# Designing an antibody Fv against a DUF1036 protein

The target was a DUF1036 domain-containing protein from Brevibacillus laterosporus. The site spanned several strands and neighbouring loops, mixing aromatic, polar and charged side chains.

Target sequence: MSIVFGNNTSRTVFACFSLFDPNCNGWNKFGWWTFEPGRRRVIKEGDTRGLRFFFYAEDAFGNVWNGDLRTTVPQVSFYMCWQDGCPPPCREIGFRQVDTDNSPVFIFDIGSAH

Starting Fv: VH: QVQLQESGPGLVAPSQSLSITCTVSGFSLTSFAINWVRQPPGKGLEWLGMIRDSGTTYYNSALKSRLSISKDNSKSQVFLKMNSLHTDDTARYYCARQAAFVIVYWGQGTTLTVSS VL: DIVLTQSPASLSASVGETVTITCRASGNIDKYLAWYQQKQGKSPQLLVYYASVLADGVPSRFSGSGSGTQYSLKINSLQPEDFGSYYCQHSYSLPYTFGGGTKLEIK

Structure prediction before any mutation:
Amino acid sequence: MSIVFGNNTSRTVFACFSLFDPNCNGWNKFGWWTFEPGRRRVIKEGDTRGLRFFFYAEDAFGNVWNGDLRTTVPQVSFYMCWQDGCPPPCREIGFRQVDTDNSPVFIFDIGSAH
Amino acid sequence: QVQLQESGPGLVAPSQSLSITCTVSGFSLTSFAINWVRQPPGKGLEWLGMIRDSGTTYYNSALKSRLSISKDNSKSQVFLKMNSLHTDDTARYYCARQAAFVIVYWGQGTTLTVSS
Amino acid sequence: DIVLTQSPASLSASVGETVTITCRASGNIDKYLAWYQQKQGKSPQLLVYYASVLADGVPSRFSGSGSGTQYSLKINSLQPEDFGSYYCQHSYSLPYTFGGGTKLEIK
Repeated sequence: MSIVFGNNTSRTVFACFSLFDPNCNGWNKFGWWTFEPGRRRVIKEGDTRGLRFFFYAEDAFGNVWNGDLRTTVPQVSFYMCWQDGCPPPCREIGFRQVDTDNSPVFIFDIGSAH
Repeated sequence: QVQLQESGPGLVAPSQSLSITCTVSGFSLTSFAINWVRQPPGKGLEWLGMIRDSGTTYYNSALKSRLSISKDNSKSQVFLKMNSLHTDDTARYYCARQAAFVIVYWGQGTTLTVSS
Repeated sequence: DIVLTQSPASLSASVGETVTITCRASGNIDKYLAWYQQKQGKSPQLLVYYASVLADGVPSRFSGSGSGTQYSLKINSLQPEDFGSYYCQHSYSLPYTFGGGTKLEIK
């Protein structure tokens, strides 16, 4: 069982994620993961049916896949609990919620459709 | 299409102040950071500072006391100001757009000569 | 501040040769390194970012590699239009810094 995030665009994408994390007693934030065109990566193992996760993604050319859940993250690779202070330099991003279904492997691709 | 254009005074006397304007089009200053970079004649590139979409500024450590970056989002303009000019500040000055951690789109640059 | 040291400072090579330019960082920059080409009288143009990702429109004869503190740009089968200056730049921490540059001259 897993959540798989994929890049179905023609450019390299950099992404952040938020998952429920018992080690955080709540939600984590982590990133910046690199997704080459067509690349898929497992972001969570285990039973993921009926769950939700959050993501933010961007490329170097101004394309953004975002949502309304605002948070502050470091500019470079990180792993933190949601309530942790962000070590500068930091930037604000908008997380998008994705709800999983009853599939044993849930695949979410950001697409090339504009 | 993404475009950046610098404009400045061209020639300035030592000890005076510099103001260069970067006018942008094809994107909003509320969505991208703008970096300033200079290049003395025949020499390498030197990062001067940036202003983020939020308005937060960061500066080159050696020049911080003399630099100020600001912007007017509604006019699509970013401003670089530098005080107490020296002849060593003679250079081509660029503004450039950053997305993520990457500077991709550059203006043509404008030349500043500091000479009495 | 992280200092980027480029080698060599200048380089002469013939069309068809393969060249490598190196960039050493004074501290870990975790692949947050870009390479720029600058032709005489022109603005810099991005070649490579995140150490190894080729920018749009850049010929595949260019490639970047490296991690930690050691990075390189490789140009296979040099063409006449490849002459000019090359700069590495890091975005791992603030302030950003550039390497000192490498001037590539075609014999």

HC and LC mark the antibody's heavy and light chains, each numbered sequentially rather than by an antibody scheme. Residues without a chain label belong to the target. All structures and changes in binding were computed, not measured.

At the start, CDR-H3 and the region around CDR-L2 met target F14, A60 and F61. CDR-H2 faced Q75, P89 and R91, while CDR-L1 and CDR-L3 lay against V76.

## 1. HC V102Q

HC V102, in CDR-H3, rested against target A60. With glutamine there, predicted binding was much weaker, and the starting design was kept. The complex could not be modelled reliably, so the new contacts were unknown. A longer, polar side chain may have been a poor partner for alanine's methyl group.

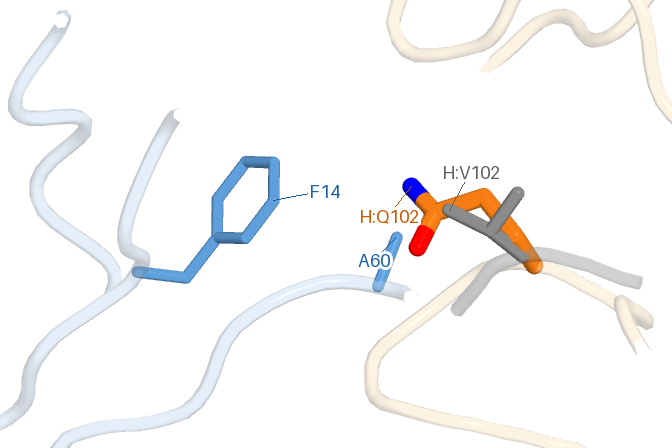
HC V102Q near target F14 and A60, with the old side chain gray, the new one orange and target residues blue. Only one of the repeated predictions is pictured each time, with dashes for its possible hydrogen bonds; the description keeps to bonds found in a majority of the models.

## 2. LC Y49D

The framework residue LC Y49 touched target F14, A60 and F61. Changing it to aspartate brought a large predicted loss, leaving the start as the best design so far. No dependable binding geometry emerged. Plausibly, the change removed an aromatic cover from a nonpolar patch and substituted a charge that was costly to bury.

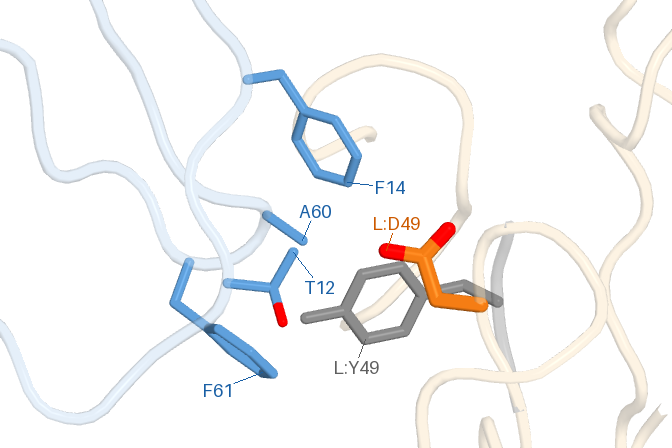
LC Y49D, laid onto the earlier design's pose, near target T12, F14, A60 and F61.

## 3. HC F101W

In CDR-H3, HC F101 lay against target F14. The tryptophan design was expected to be a weaker binder and was set aside. The larger ring kept F14 and also reached W32, so the contacts alone did not explain the loss.

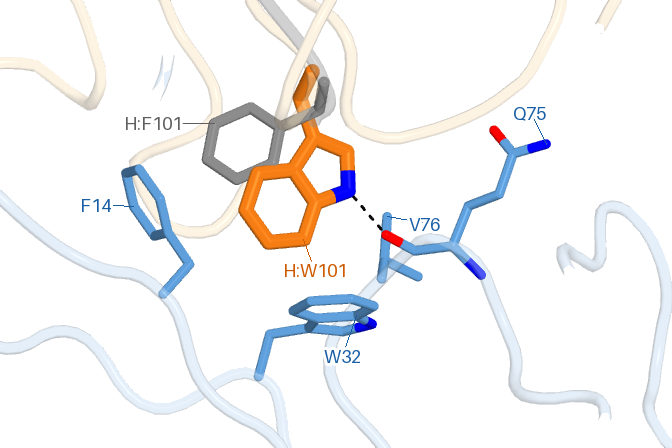
HC F101W with target F14, W32, Q75 and V76.

## 4. HC A100L and LC L94I

HC A100 in CDR-H3 touched target E58, and LC L94 in CDR-L3 touched P89. With leucine and isoleucine respectively, the modelled interaction got stronger, and both changes were carried forward.

HC L100 spread across F14, W32, E58 and D59, and its backbone hydrogen-bonded to E58. LC I94 stayed on P89. Elsewhere, HC Y58 gained a hydrogen bond to the C90 backbone, while HC V104 left A60 and LC Y32 lost its bond to the S77 side chain. Leucine probably filled space beside the target's aromatic rings, but the paired changes prevented crediting either alone.

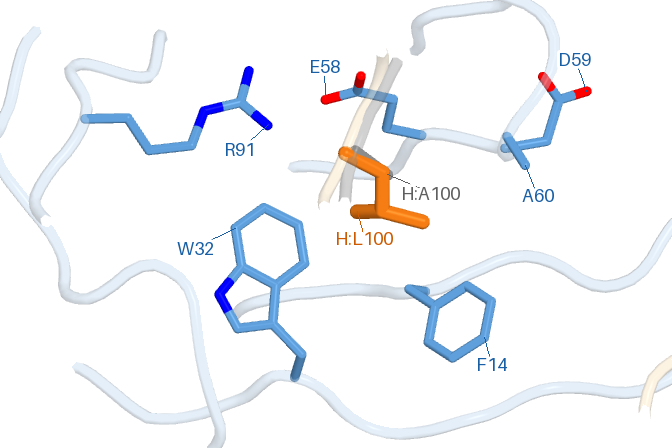
HC A100L among target F14, W32, E58, D59, A60 and R91.

## 5. HC M50I

HC M50, in CDR-H2, only grazed target Q75. Isoleucine made predicted binding much weaker, so design 4 remained the best so far.

The new residue had no lasting target contact. HC R52 lost its hydrogen bond to Q75, and HC Y58 lost P89 and C90, although the contacts given up in design 4 returned. Methionine may have supported its neighbours in a way that branched isoleucine could not.

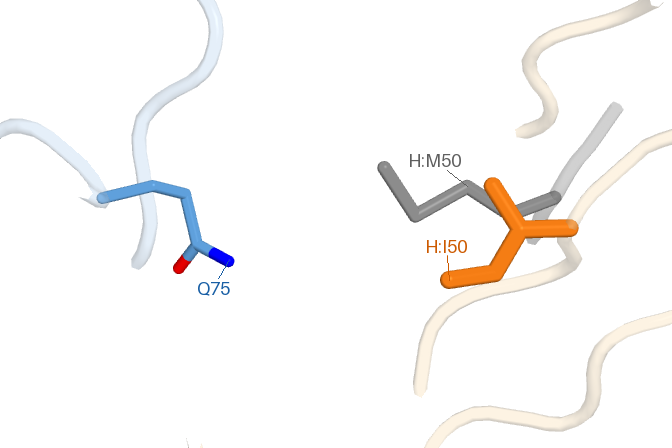
HC M50I beside target Q75.

## 6. LC Y32M and LC Y49N

LC Y32 in CDR-L1 touched target V76 and hydrogen-bonded to the S77 backbone, while LC Y49 covered F14, A60 and F61. Replacing them with methionine and asparagine gave a large predicted loss, and neither was kept.

The antibody's placement became uncertain. Losing both rings presumably cost nonpolar contact, and methionine could not replace the hydroxyl's hydrogen bond, but each change's share was unknown.

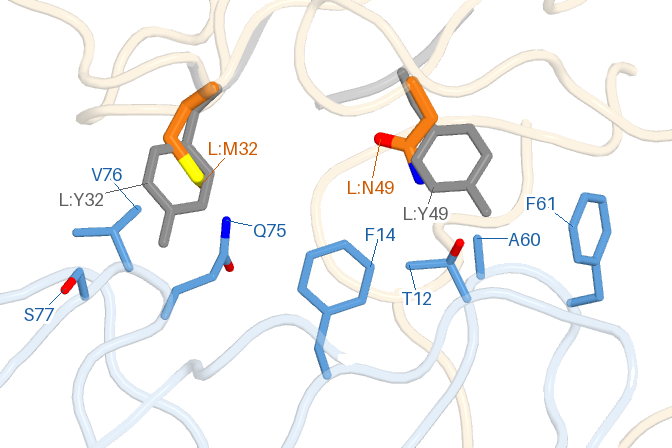
LC Y32M and LC Y49N, laid onto the earlier design's pose, near target F14, A60, F61, V76 and S77.

## 7. HC R52Y

HC R52 in CDR-H2 hydrogen-bonded to target Q75 and sat near R91, also positively charged. Predicted binding was stronger with tyrosine, which joined the changes from design 4 in the best design so far.

HC Y52 retained the hydrogen bond and settled against Q75, P89 and R91. The HC L100 backbone also bonded to Q75, while HC Y58 lost its bond to C90. Tyrosine likely relieved charge repulsion while preserving a polar partner for Q75.

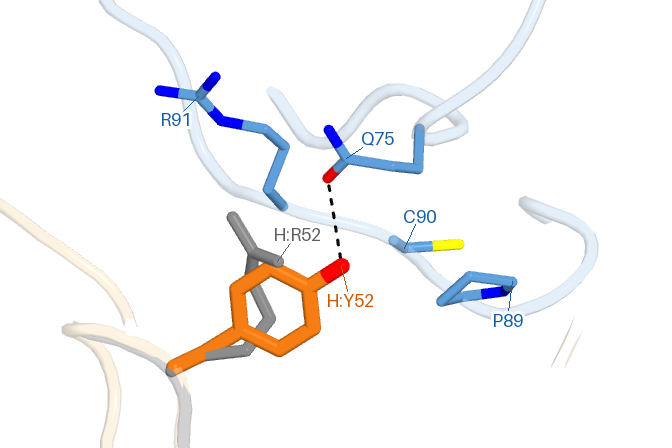
HC R52Y with target Q75, P89, C90 and R91.

## 8. HC Y58E

HC Y58, also in CDR-H2, leaned on target P89. Glutamate produced a predicted loss and was dropped. It found no stable partner, HC Y52 lost P89 and R91, and HC A99 lost A60. Aromatic rings often stack well on proline, and a flexible carboxylate was probably a poor substitute.

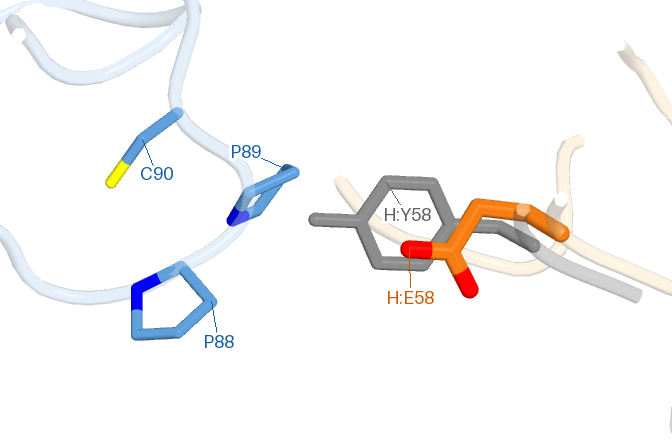
HC Y58E near target P88, P89 and C90.

## 9. HC F101I

Here HC F101, the CDR-H3 ring against target F14, became isoleucine. The modelled interaction got much weaker, and design 7 stayed in place.

HC I101 lost F14 and merely brushed Q75, although HC Y58 picked up P88. Together with the tryptophan result, this suggested that phenylalanine's particular size and flat shape mattered more than hydrophobicity alone.

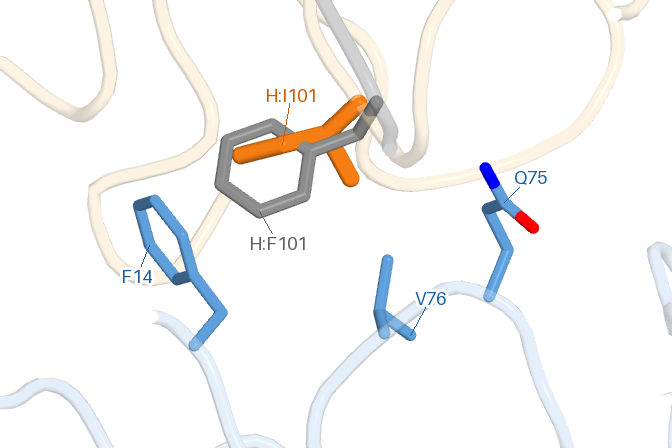
HC F101I with target F14, Q75 and V76.

## 10. LC V53L

LC V53, in CDR-L2, contacted target T12. With leucine, the design was expected to be a stronger binder and became the best design so far.

LC L53 reached F14 as well as T12. HC Y58 gained P88 and regained its C90 backbone bond, and HC Q98 hydrogen-bonded to Q75. In exchange, LC Y49 left F14, and Q75 lost its packing with HC Y52 and its bond to the HC L100 backbone. Leucine's longer reach plausibly helped, though the distant shifts may also have contributed.

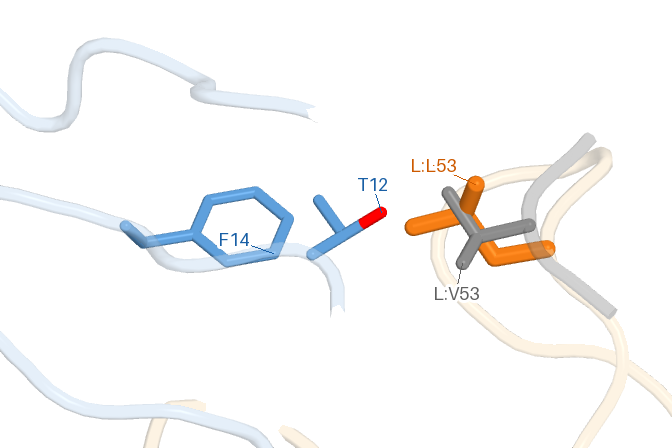
LC V53L beside target T12 and F14.

## 11. HC Y52R

HC Y52 now hydrogen-bonded to target Q75 and lay against R91. Restoring arginine weakened predicted binding, so tyrosine stayed.

Arginine kept the Q75 bond but again put positive charge near R91. HC Y58 lost P88 and C90, and HC Q98 lost its Q75 bond. The reversal supported the repulsion inferred in design 7.

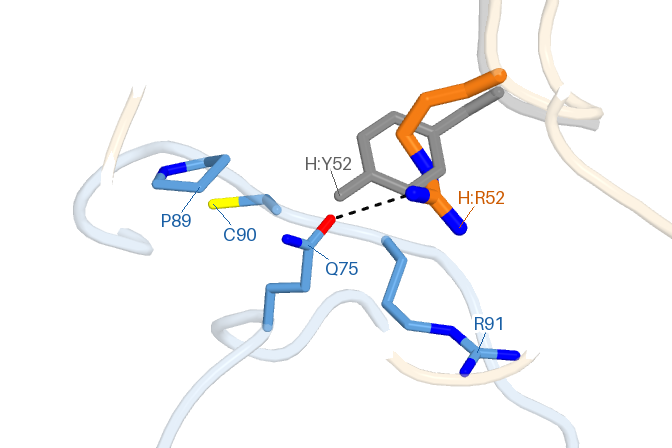
HC Y52R with target Q75, P89, C90 and R91.

## 12. HC L100G and LC L53A

HC L100 touched target F14, W32, E58, D59 and A60, and LC L53 touched T12 and F14. Changing them to glycine and alanine caused a large predicted loss, and both leucines were retained.

HC G100 made only a backbone hydrogen bond to Q75, and LC A53 scarcely reached T12. Among other shifts, HC Q98 and LC S91 lost bonds to Q75. Reduced nonpolar contact was a likely cause, perhaps compounded by glycine's flexibility, but the two effects could not be separated.

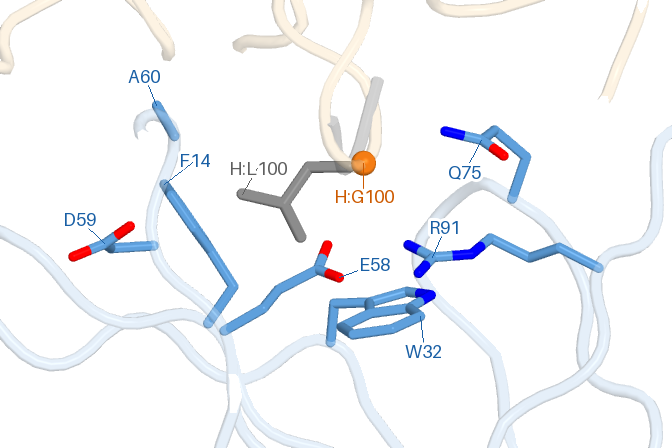
HC L100G among target F14, W32, E58, D59, A60 and Q75.

## 13. HC Y52I

Isoleucine next replaced HC Y52, the partner of target Q75 and R91. This design was expected to be a much weaker binder than design 10 and was discarded.

HC I52 only skimmed Q75 and C90, and HC Y58, HC L100 and HC F101 each lost contact with part of the site. Removing positive charge was apparently insufficient: tyrosine and arginine both offered reach and a hydrogen bond to Q75, which isoleucine lacked.

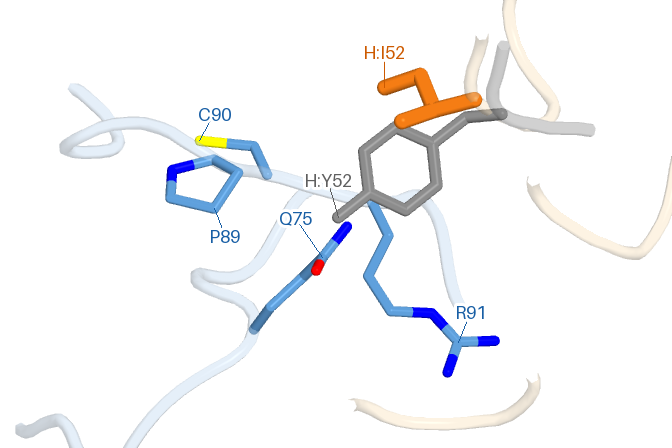
HC Y52I with target Q75, P89, C90 and R91.

## 14. LC Y92F and LC Y96K

In CDR-L3, LC Y92 rested on target V76 and LC Y96 hydrogen-bonded to Q75. With phenylalanine and lysine, predicted binding was essentially unchanged, and design 10 was kept.

LC F92 touched V76 only lightly, and LC K96 had no persistent partner. The original contacts may have contributed little, unless the changes offset each other.

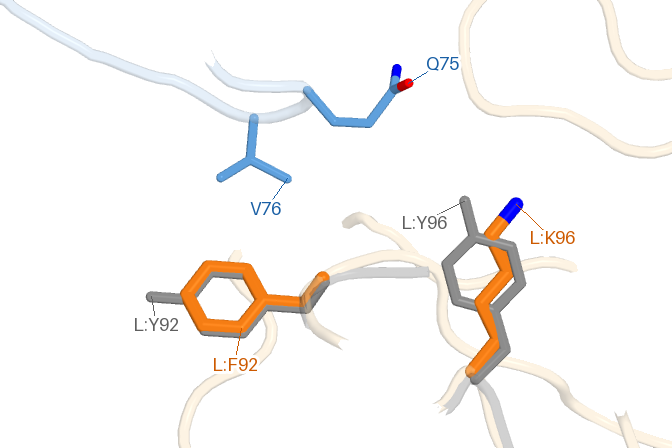
LC Y92F and LC Y96K near target Q75 and V76.

## 15. HC L100P

Besides its broad side-chain contacts, HC L100 made a backbone hydrogen bond to target E58. With proline, the modelled interaction got much weaker, and leucine stayed.

HC P100 still touched E58 and D59 but lost F14, W32, A60 and the hydrogen bond. Neighbouring CDR-H3 residues also lost contacts. Proline's short reach, rigid backbone and missing amide hydrogen could all have contributed.

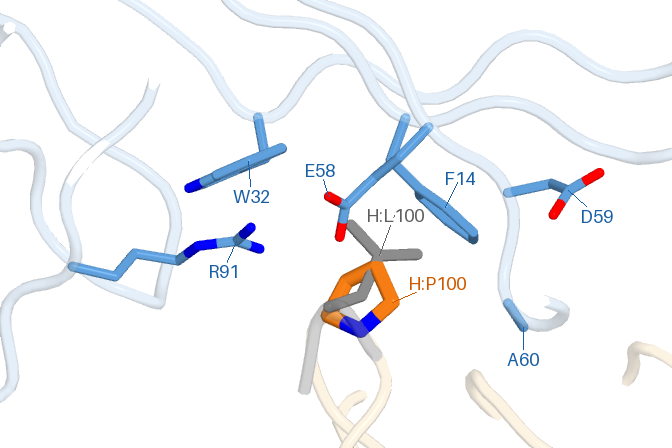
HC L100P among target F14, W32, E58, D59, A60 and R91.

## 16. HC Y58W

HC Y58 lay across target P88 and P89 and hydrogen-bonded to the C90 backbone. Predicted binding was weaker with tryptophan, which was not adopted.

HC W58 kept both prolines but lost the hydrogen bond, and CDR-H3 lost contacts with Q75 and D59. Given the glutamate result, tyrosine seemed to suit this position by combining a ring with a well-placed hydroxyl.

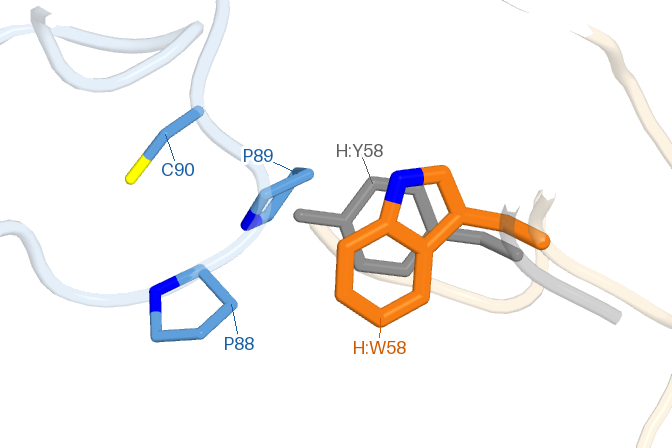
HC Y58W near target P88, P89 and C90.

## The final design and what the target wanted

Design 10 was the best overall, carrying HC R52Y, HC A100L, LC V53L and LC L94I. Its interface was modelled with confidence, and it was expected to be a much stronger binder than the start.

Final Fv: VH: QVQLQESGPGLVAPSQSLSITCTVSGFSLTSFAINWVRQPPGKGLEWLGMIYDSGTTYYNSALKSRLSISKDNSKSQVFLKMNSLHTDDTARYYCARQALFVIVYWGQGTTLTVSS VL: DIVLTQSPASLSASVGETVTITCRASGNIDKYLAWYQQKQGKSPQLLVYYASLLADGVPSRFSGSGSGTQYSLKINSLQPEDFGSYYCQHSYSIPYTFGGGTKLEIK

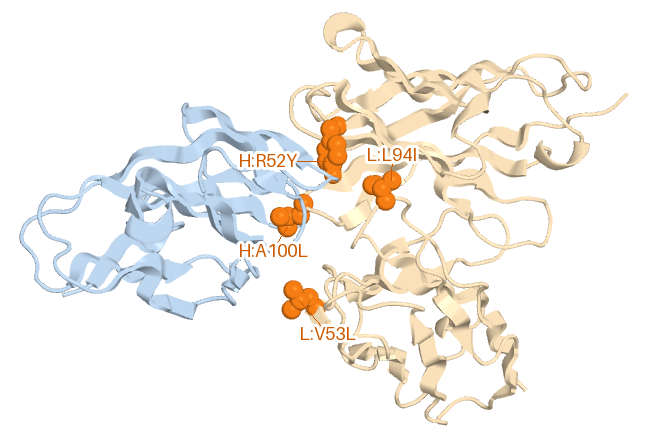
The final complex, with the target pale blue, the binder pale orange and side chains that differ from the start as orange spheres.

Around target F14, W32, A60 and F61, the predictions favored closely fitting, largely nonpolar side chains: leucine at HC 100 and LC 53, phenylalanine at HC 101, valine at HC 102 and tyrosine at LC 49. Near Q75 and P88 to R91, they favored tyrosines at HC 52 and HC 58, each offering a ring and a hydrogen bond, with methionine retained at HC 50.

They disfavored positive charge beside R91, a side chain at HC 52 unable to bond to Q75, and polar replacements facing A60 and F61. They also argued against proline at HC 100, shortening HC 100 and LC 53 together, and either removing or enlarging the rings at HC 58 and HC 101.